# Fitting a nanobody to the loops of a bacterial thioredoxin domain

How do you grip a surface built mostly from loops, where greasy tryptophan rings sit among charged side chains and exposed backbone? A binder has to cover the nonpolar patches while supplying partners for the polar groups it takes away from water. That is the problem posed by this site on a bacterial thioredoxin domain-containing protein.

Target sequence: MNAPYETAQPSRAELDALRGPTLVEFGTNWCGICKAAQPLIGEALAEAPTLRHLKVEDGSGRPLGRSFGVKLWPTLIFLRDGREIARLVRPDSAAAIRDQLAQLGGGAA

Starting nanobody: QLQLVESGGGLVQAGGSMRLSCAASRNIIDYVMGWHRQAPGKQRELVAKIYRSETRFADSVKGRFTISRDNTKNTVYLQMNSLKVEDTAVYYCAANGPDRPDDYWGQGTQVTVSS

Predicted structure:
């Protein structure tokens, strides 16, 4: 099973300052759709074991997800050098996730 | 559209107890219901939340507060025991779905704990 969504969260400024590729995944441990997506996410990430992957709990009163405009869980946000280059909302295949991971590796650092 | 109305706040002595109620305008069975609080000059913080029969509490209130729901009355309760001066805050009822962060908030109810 993948790691749980963490209650602790970075500030938006901390994320904006990151270098290199980062996946930020918003969801909750009580979310059924999030649970169903975990095997797909895990499968895709097995091919990128060094990727920075932040699992952030979202919900009422949680500012980081609001700052990204997250409207549905799970939402995967692909950052390069702190800039969002893509997102997947409720991914339904590992292939869709892998395609986005490939694009993270293809851009300028 | 979900409307939330808090009640039950007021003045209480330290060591005392108080129960807050949050009445919802419609069925809440599929919502994550919660209580947040904001003390003067501080950011709003989670106090407790409940989904179905599962609960979670902020560390600062564990063992002193409980949360429950009555789905037939569309109401969530926060029972606050062993109150401390630092529990003084405006308490807000909040709701979101289990699979999305649709935020619904009440207007808040003041809880003041005197020493």
């Amino acid at each position: 099973m993948n790691a749980p969504y963490e209650t602790a969260q970075p500030s938006r400024a901390e994320l904006d300052a990151l270098r290199g590729p980062t996946l930020v995944e918003f969801g909750t441990n009580w979310c059924g759709i999030c649970k169903a997506a975990q095997p797909l996410i895990g499968e895709a990430l097995a091919e990128a074991p060094t990727l920075r992957h932040l699992k952030v709990e979202d919900g009422s009163g949680r500012p980081l997800g609001r700052s990204f405009g997250v409207k549905l869980w799970p939402t995967l946000i692909f950052l390069r050098d702190g800039r969002e280059i893509a997102r997947l909302v409720r991914p339904d295949s590992a292939a869709a996730i892998r395609d986005q991971l490939a694009q993270l590796g293809g851009g300028a650092a | 559209q979900l409307q939330l109305v808090e009640s039950g706040g007021g003045l209480v002595q330290a060591g005392g107890s108080m129960r807050l109620s949050c009445a919802a305008s419609r069925n809440i069975i599929d919502y994550v219901m919660g209580w947040h609080r904001q003390a003067p000059g501080k950011q709003r913080e989670l106090v407790a939340k409940i989904y179905r029969s599962e609960t979670r509490f902020a560390d600062s209130v564990k063992g002193r507060f409980t949360i429950s729901r009555d789905n037939t009355k569309n109401t969530v309760y926060l029972q606050m025991n062993s109150l401390k001066v630092e529990d003084t805050a405006v308490y807000y009822c909040a709701a979101n779905g289990p699979d999305r962060p649709d935020d619904y908030w009440g207007q808040g109810t003041q809880v003041t704990v005197s020493s």

All structures and effects here are computed rather than measured, with each effect resting on how a structure prediction model scores the interface. Residues are numbered sequentially along each chain, without an antibody numbering scheme. Each mutant is compared with its parent, meaning the best design so far, and its changes carry forward only where I say so.

## CDR3 near the target's Trp73 and Ser60

The first mutant changes the binder's Gly97 to Val, and predicted affinity is much lower. Gly97, in CDR3, only grazes the target's Trp73, and with valine there the model finds no reliable binding arrangement. Valine branches right next to the backbone and may distort this loop, but the contacts themselves offer no explanation.

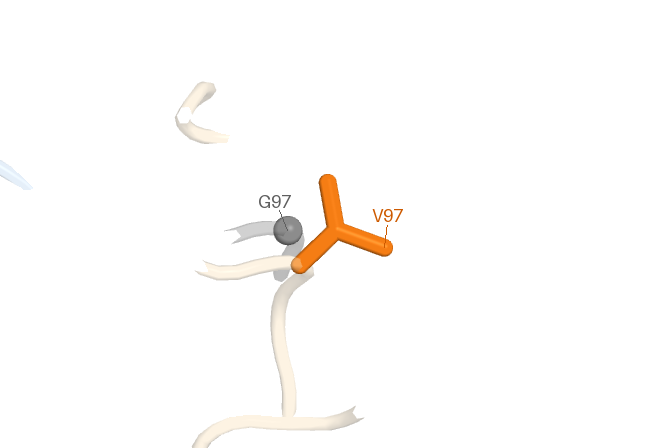
Gly97 to Val, with no target residue near enough to draw; close-ups show the old side chain in gray, the new one in orange and any target residues in blue. Here and below, any dashes link polar atoms that lie close in one sampled model; some don't hold up in repeat predictions, and the text doesn't count them.

Changing Gly97 to Leu together with Asp103 to Trp also gives a much lower predicted affinity. In the parent, Asp103 of CDR3 rests against the target's Ser60 and hydrogen bonds to it, whereas the mutant cannot be placed with confidence. A bulky indole might fit poorly beside that serine, but this pair cannot tell us which change is responsible.

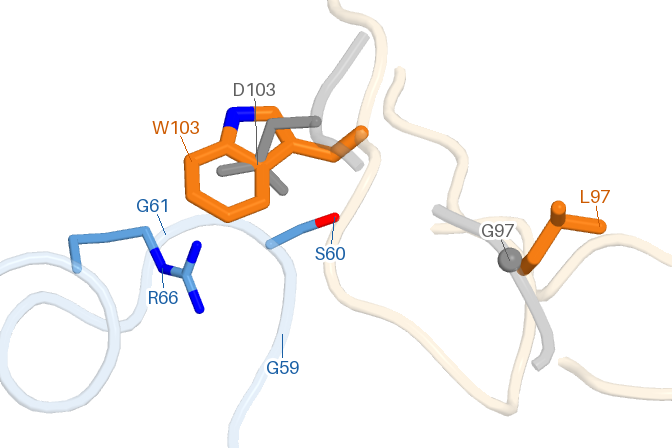
Asp103 to Trp and Gly97 to Leu, with the target's Gly59, Ser60, Gly61 and Arg66.

## CDR2 against the target's Trp30 and Glu57

With Glu54 to Ser and Arg56 to Glu, both in CDR2, predicted affinity falls far below the parent's. Glu54 lies against the target's Trp30 and hydrogen bonds to it, while Arg56 forms a salt bridge with the target's Glu57. No convincing complex emerges for the mutant. Shortening one side chain could cost the tryptophan contact, and reversing the other's charge would set acid against acid, so either or both may matter.

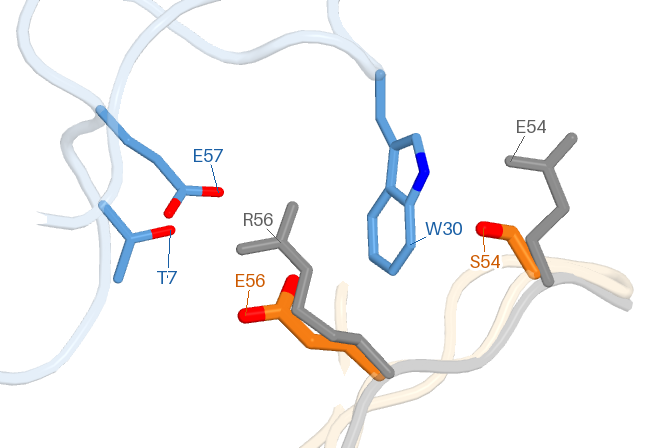
Arg56 to Glu and Glu54 to Ser, laid onto the parent's pose beside the target's Thr7, Trp30 and Glu57.

## CDR3 across the target's Ser60, Trp73 and Arg90

Back in CDR3, Arg100 to Asp plus Pro101 to Gln lowers predicted affinity sharply. Arg100 leans on the target's Leu72, and Pro101 nestles against the target's Arg66, Lys71 and Trp73. An acid at position 100 looks attractive because the target's Arg90 is close by, yet the model cannot settle on a placement for this mutant. Losing proline's rigid ring may loosen the loop, though its effect cannot be separated from the charge reversal.

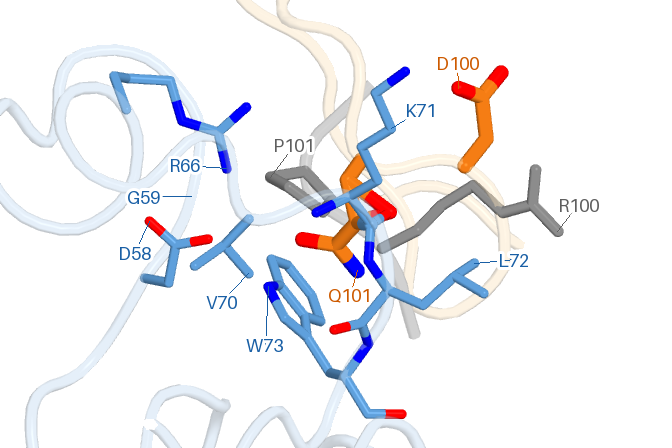
Pro101 to Gln and Arg100 to Asp, with target residues including Arg66, Lys71, Leu72 and Trp73.

Asp99 to Gly gives a lower predicted affinity. The binder's aspartate touches the target's Ile33 and forms a salt bridge with its Arg90, while the main chain at this position hydrogen bonds to Arg90 and to the backbone of the target's Trp73. Glycine keeps those main-chain bonds but gives up the packing and the salt bridge. The binder's Asn96 also loses its bond to the backbone of the target's Ser60. The loop apparently can still dock through its backbone, with the acidic side chain adding to the grip.

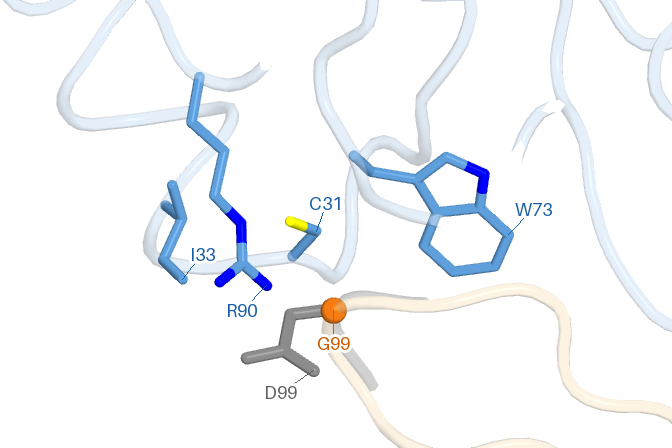
Asp99 to Gly, with the target's Cys31, Ile33, Trp73 and Arg90.

When the change is Asp99 to Ile, predicted affinity is far lower than the parent's. Isoleucine might seem a natural neighbor for the target's Ile33, but no dependable complex is predicted. It cannot pair with the target's Arg90, and its branched bulk may also disturb the backbone bonding that glycine preserves.

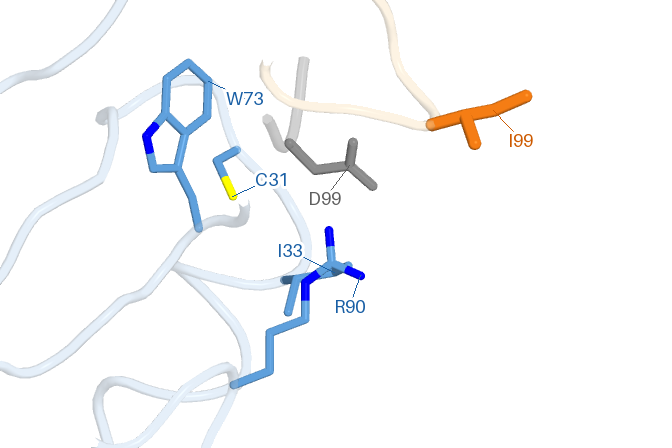
Asp99 to Ile, superimposed on the parent's pose with the target's Cys31, Ile33, Trp73 and Arg90.

Changing Asn96 to Gln brings a large drop in predicted affinity. The binder's asparagine hydrogen bonds to both the side chain and the backbone of the target's Ser60, and the glutamine mutant has no well-defined placement. Since the amide is retained and merely sits a methylene farther out, the likely lesson is that reach matters here.

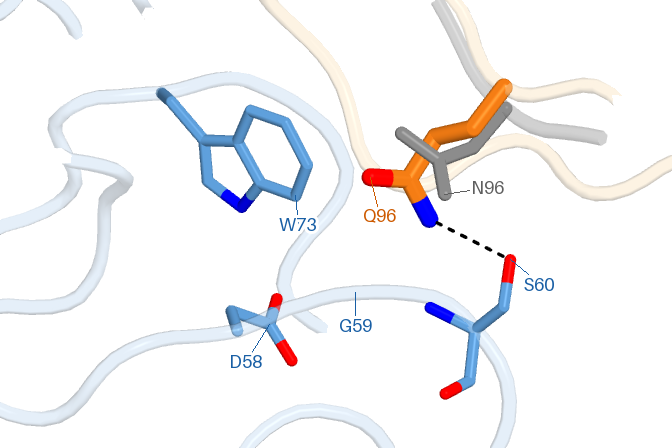
Asn96 to Gln, with the target's Asp58, Gly59, Ser60 and Trp73.

For Arg100 to Tyr, predicted affinity is lower. The change removes a positive charge near the target's Arg90 and offers a ring that could in principle cover the target's Leu72, but the resulting complex is uncertain. Arginine's long, flexible chain may be worth more than any repulsion costs.

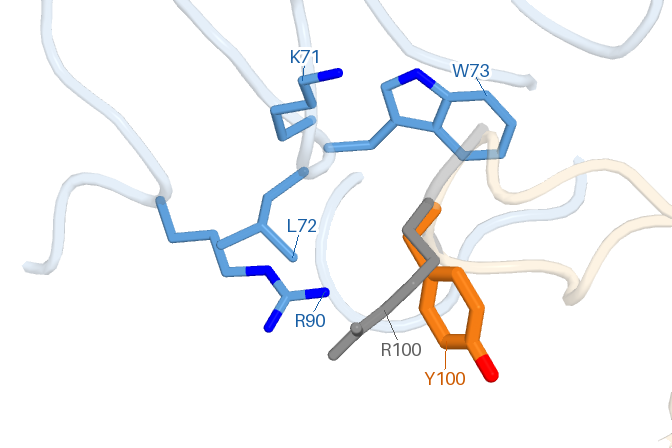
Arg100 to Tyr, with the target's Lys71, Leu72, Trp73 and Arg90.

The mutant combining Ala95 to Arg with Arg100 to Val comes out much lower in predicted affinity. Ala95, at the start of CDR3, only brushes the target's Ser60, and the model gives no trustworthy arrangement after the changes. Arginine could crowd the base of the loop, and valine could fall short of the target's Leu72, but neither effect is isolated.

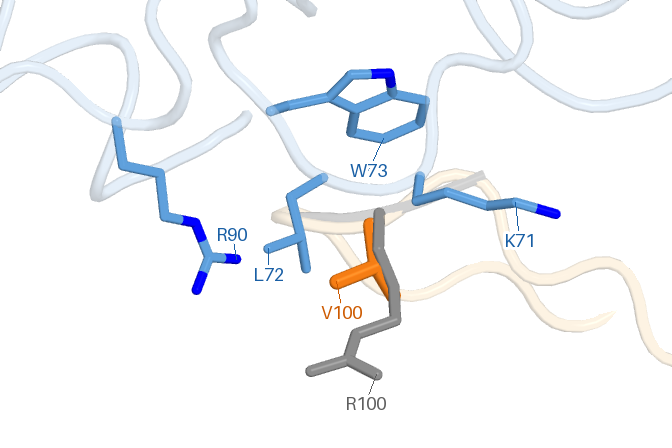
The Arg100 to Val change, with the target's Lys71, Leu72, Trp73 and Arg90.

## Around the target's Trp30 and Ser60

Changing Pro98 to Val gives a higher predicted affinity. This CDR3 proline makes only glancing contact with the target's Thr28, Trp30, Cys31 and Trp73, whereas valine sits firmly against Trp30. The binder's Arg56 now contacts that ring as well. Better coverage of the indole is a plausible reason for the gain, perhaps helped by freeing the backbone from proline's ring. This mutant becomes the parent.

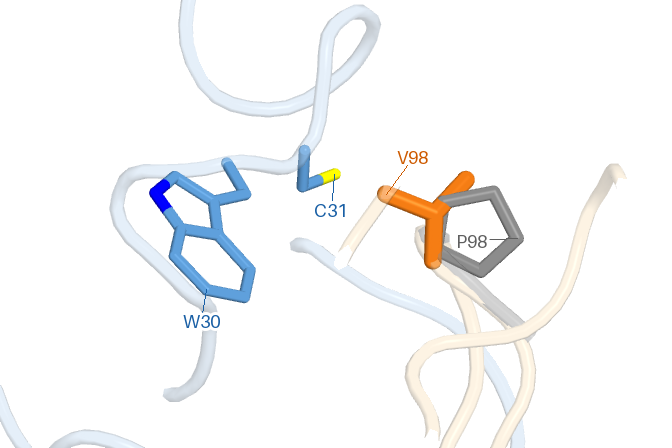
Pro98 to Val, with the target's Trp30 and Cys31.

On that background, Asn96 to Leu leaves predicted affinity far lower. The parent's Asn96 still hydrogen bonds to the target's Ser60, and the leucine mutant cannot be docked reliably. Leucine is roughly the same size but has no polar group. Together with the glutamine result, this suggests that the position needs both hydrogen bonding and a short reach.

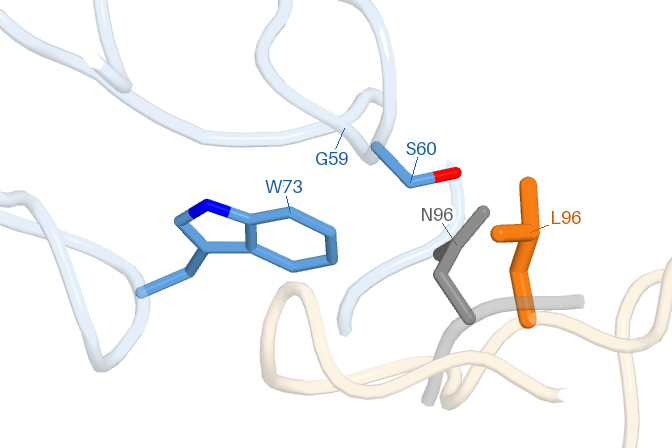
Asn96 to Leu, with the target's Gly59, Ser60 and Trp73.

Val32 to Trp in CDR1, paired with Arg56 to Lys in CDR2, sends predicted affinity steeply lower. Both original residues lie against the target's Trp30, and Arg56 also pairs with its Glu57. The mutant's binding geometry is unresolved. A second large ring may overfill the space around Trp30, while lysine keeps the charge but lacks arginine's flat guanidinium group. Either could account for the loss.

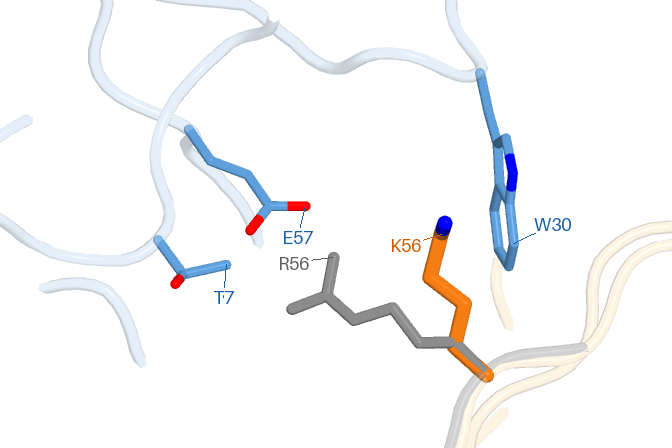
The Arg56 to Lys change, laid onto the parent's pose with the target's Thr7, Trp30 and Glu57.

With Glu54 to Asp and Asp103 to Thr, predicted affinity is higher. The shorter acid at position 54 stays in contact with the target's Trp30. In the current parent, Asp103 touches and hydrogen bonds to the target's Ser60, bonds to the backbone of its Gly61 and forms a salt bridge with its Arg66. Thr103 keeps only the packing against Ser60 in this model.

The contacts therefore do not explain the gain. Threonine may be cheaper to remove from water than a carboxylate, but neither change can claim the credit alone. Both join Val98 in the new parent.

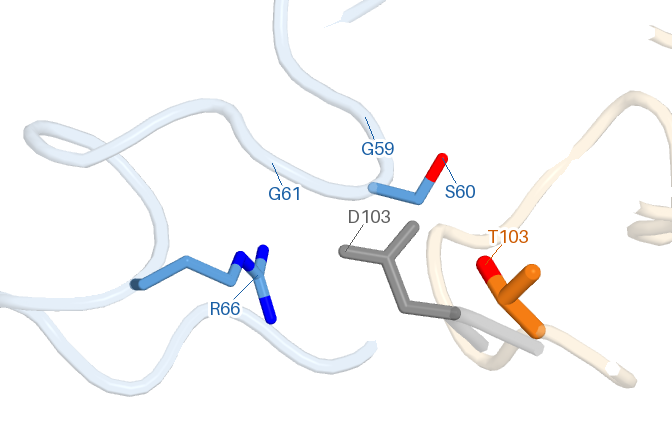
The Asp103 to Thr change, with the target's Gly59, Ser60, Gly61 and Arg66.

## The target's Lys71 to Trp73 stretch and its neighbors

Arg100 to Leu makes predicted affinity much lower. Leucine still rests on the target's Leu72, and the like-charge encounter with the target's Arg90 is gone, so the contacts alone would suggest an improvement. As with tyrosine, the inference is that arginine contributes something they do not capture, perhaps to the shape or solvation of CDR3.

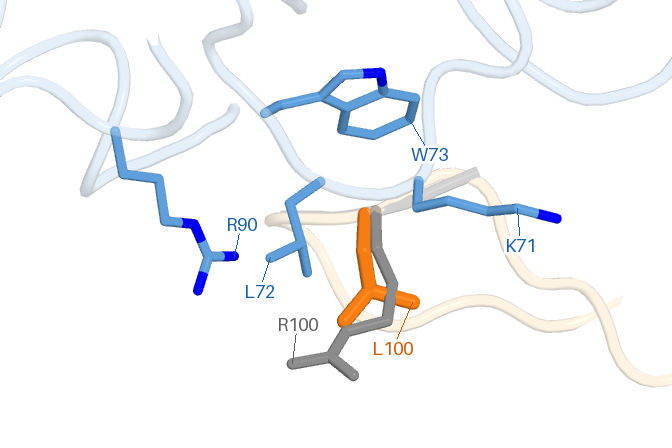
Arg100 to Leu, with the target's Lys71, Leu72, Trp73 and Arg90.

Combining Lys49 to Phe in CDR2 with Pro101 to Lys in CDR3 yields a far lower predicted affinity. In the parent, Lys49 lies along the target's Trp30 and pairs with its Glu57, while Pro101 fits against the target's Gly59, Arg66, Lys71 and Trp73.

The mutant is modelled in a different pose. Its Phe49 meets the target's Pro49, and its Lys101 makes a salt bridge with the target's Glu6 and a backbone hydrogen bond with the target's Arg52. These new contacts probably signal that the original fit has been lost.

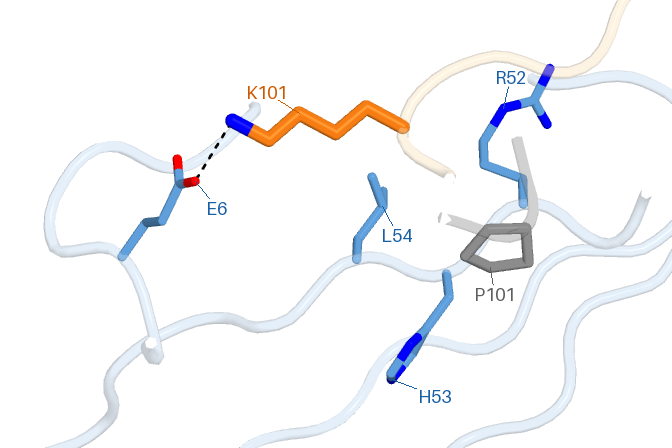
The Pro101 to Lys change, with the parent laid onto the mutant's pose near the target's Glu6, Arg52, His53 and Leu54.

After a change of Asp99 to Ser, predicted affinity is much lower. The parent's aspartate still engages the target's Ile33, Trp73 and Arg90, while the serine mutant has no credible docking geometry. A small polar group is apparently no substitute. Glycine, isoleucine and serine all lack the negative charge, which points to the salt bridge with Arg90 as a shared loss.

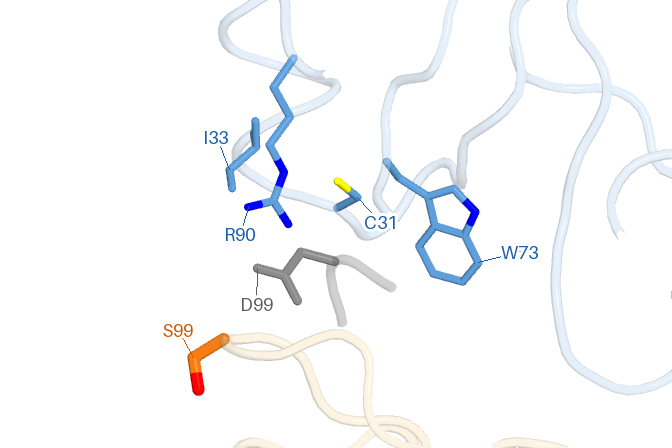
Asp99 to Ser, superimposed on the parent's pose with the target's Cys31, Ile33, Trp73 and Arg90.

Gly97 to Leu, made on its own, raises predicted affinity and is kept. Leucine only skims the target's Trp73, just as glycine does, so no new contact accounts for the result. It may restrict the loop's motion without valine's branching next to the backbone. However, the earlier valine mutant and the pairing of Leu97 with Trp103 were both built on the starting design, with proline at position 98. The differing outcomes could reflect that background as well as the side chains.

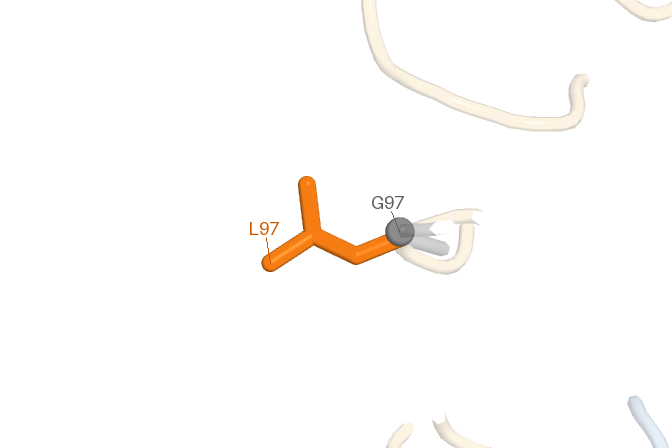
Gly97 to Leu, with no target residue close enough to be drawn.

## The interface as a whole

The best design carries Glu54 to Asp, Gly97 to Leu, Pro98 to Val and Asp103 to Thr. Its predicted affinity is much higher than that of the starting nanobody, and its interface is modelled with confidence.

Final sequence: QLQLVESGGGLVQAGGSMRLSCAASRNIIDYVMGWHRQAPGKQRELVAKIYRSDTRFADSVKGRFTISRDNTKNTVYLQMNSLKVEDTAVYYCAANLVDRPDTYWGQGTQVTVSS

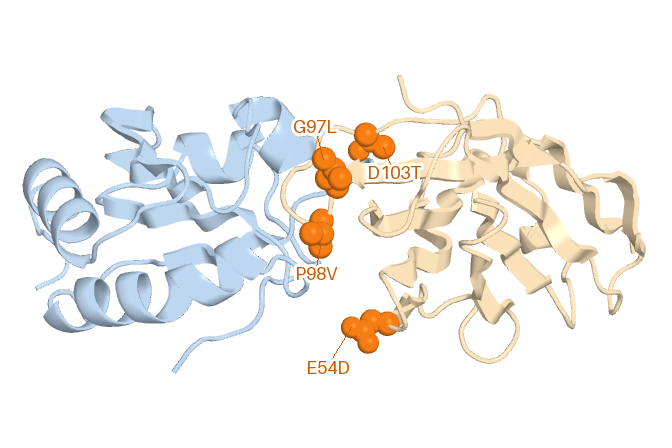
The whole final complex, with the target in pale blue, the binder in pale orange and the side chains that differ from the start as orange spheres.

The predictions favor a binder that surrounds the target's Trp30, here with Val32, Lys49, Tyr51, Asp54, Arg56 and Val98. A compact hydrophobic side chain suits position 98. Long, positive side chains suit positions 49 and 56, where they can touch the ring while pairing with the target's Glu57, although both are changed only in double mutants.

In CDR3, they favor aspartate at position 99, with its charge facing the target's Arg90 and its backbone bonded to the target's Trp73. Arginine at 100 covers the target's Leu72, and proline at 101 fits against its Lys71 and Trp73. Leucine is preferred to glycine at 97 in the final loop, despite making little contact. The target's Ser60 is served by short polar side chains: the binder's Asn96 and Thr103 both hydrogen bond to it in the final model, with framework residues His36 and Trp105 alongside.

The predictions argue against removing the acid at 99, lengthening the amide at 96 or making it nonpolar, and replacing Arg100 just because it sits near another positive charge. On the weaker evidence of paired changes, they also discourage large aromatics at 32, 49 and 103, arginine at 95, an acid at 56 and the loss of proline at 101.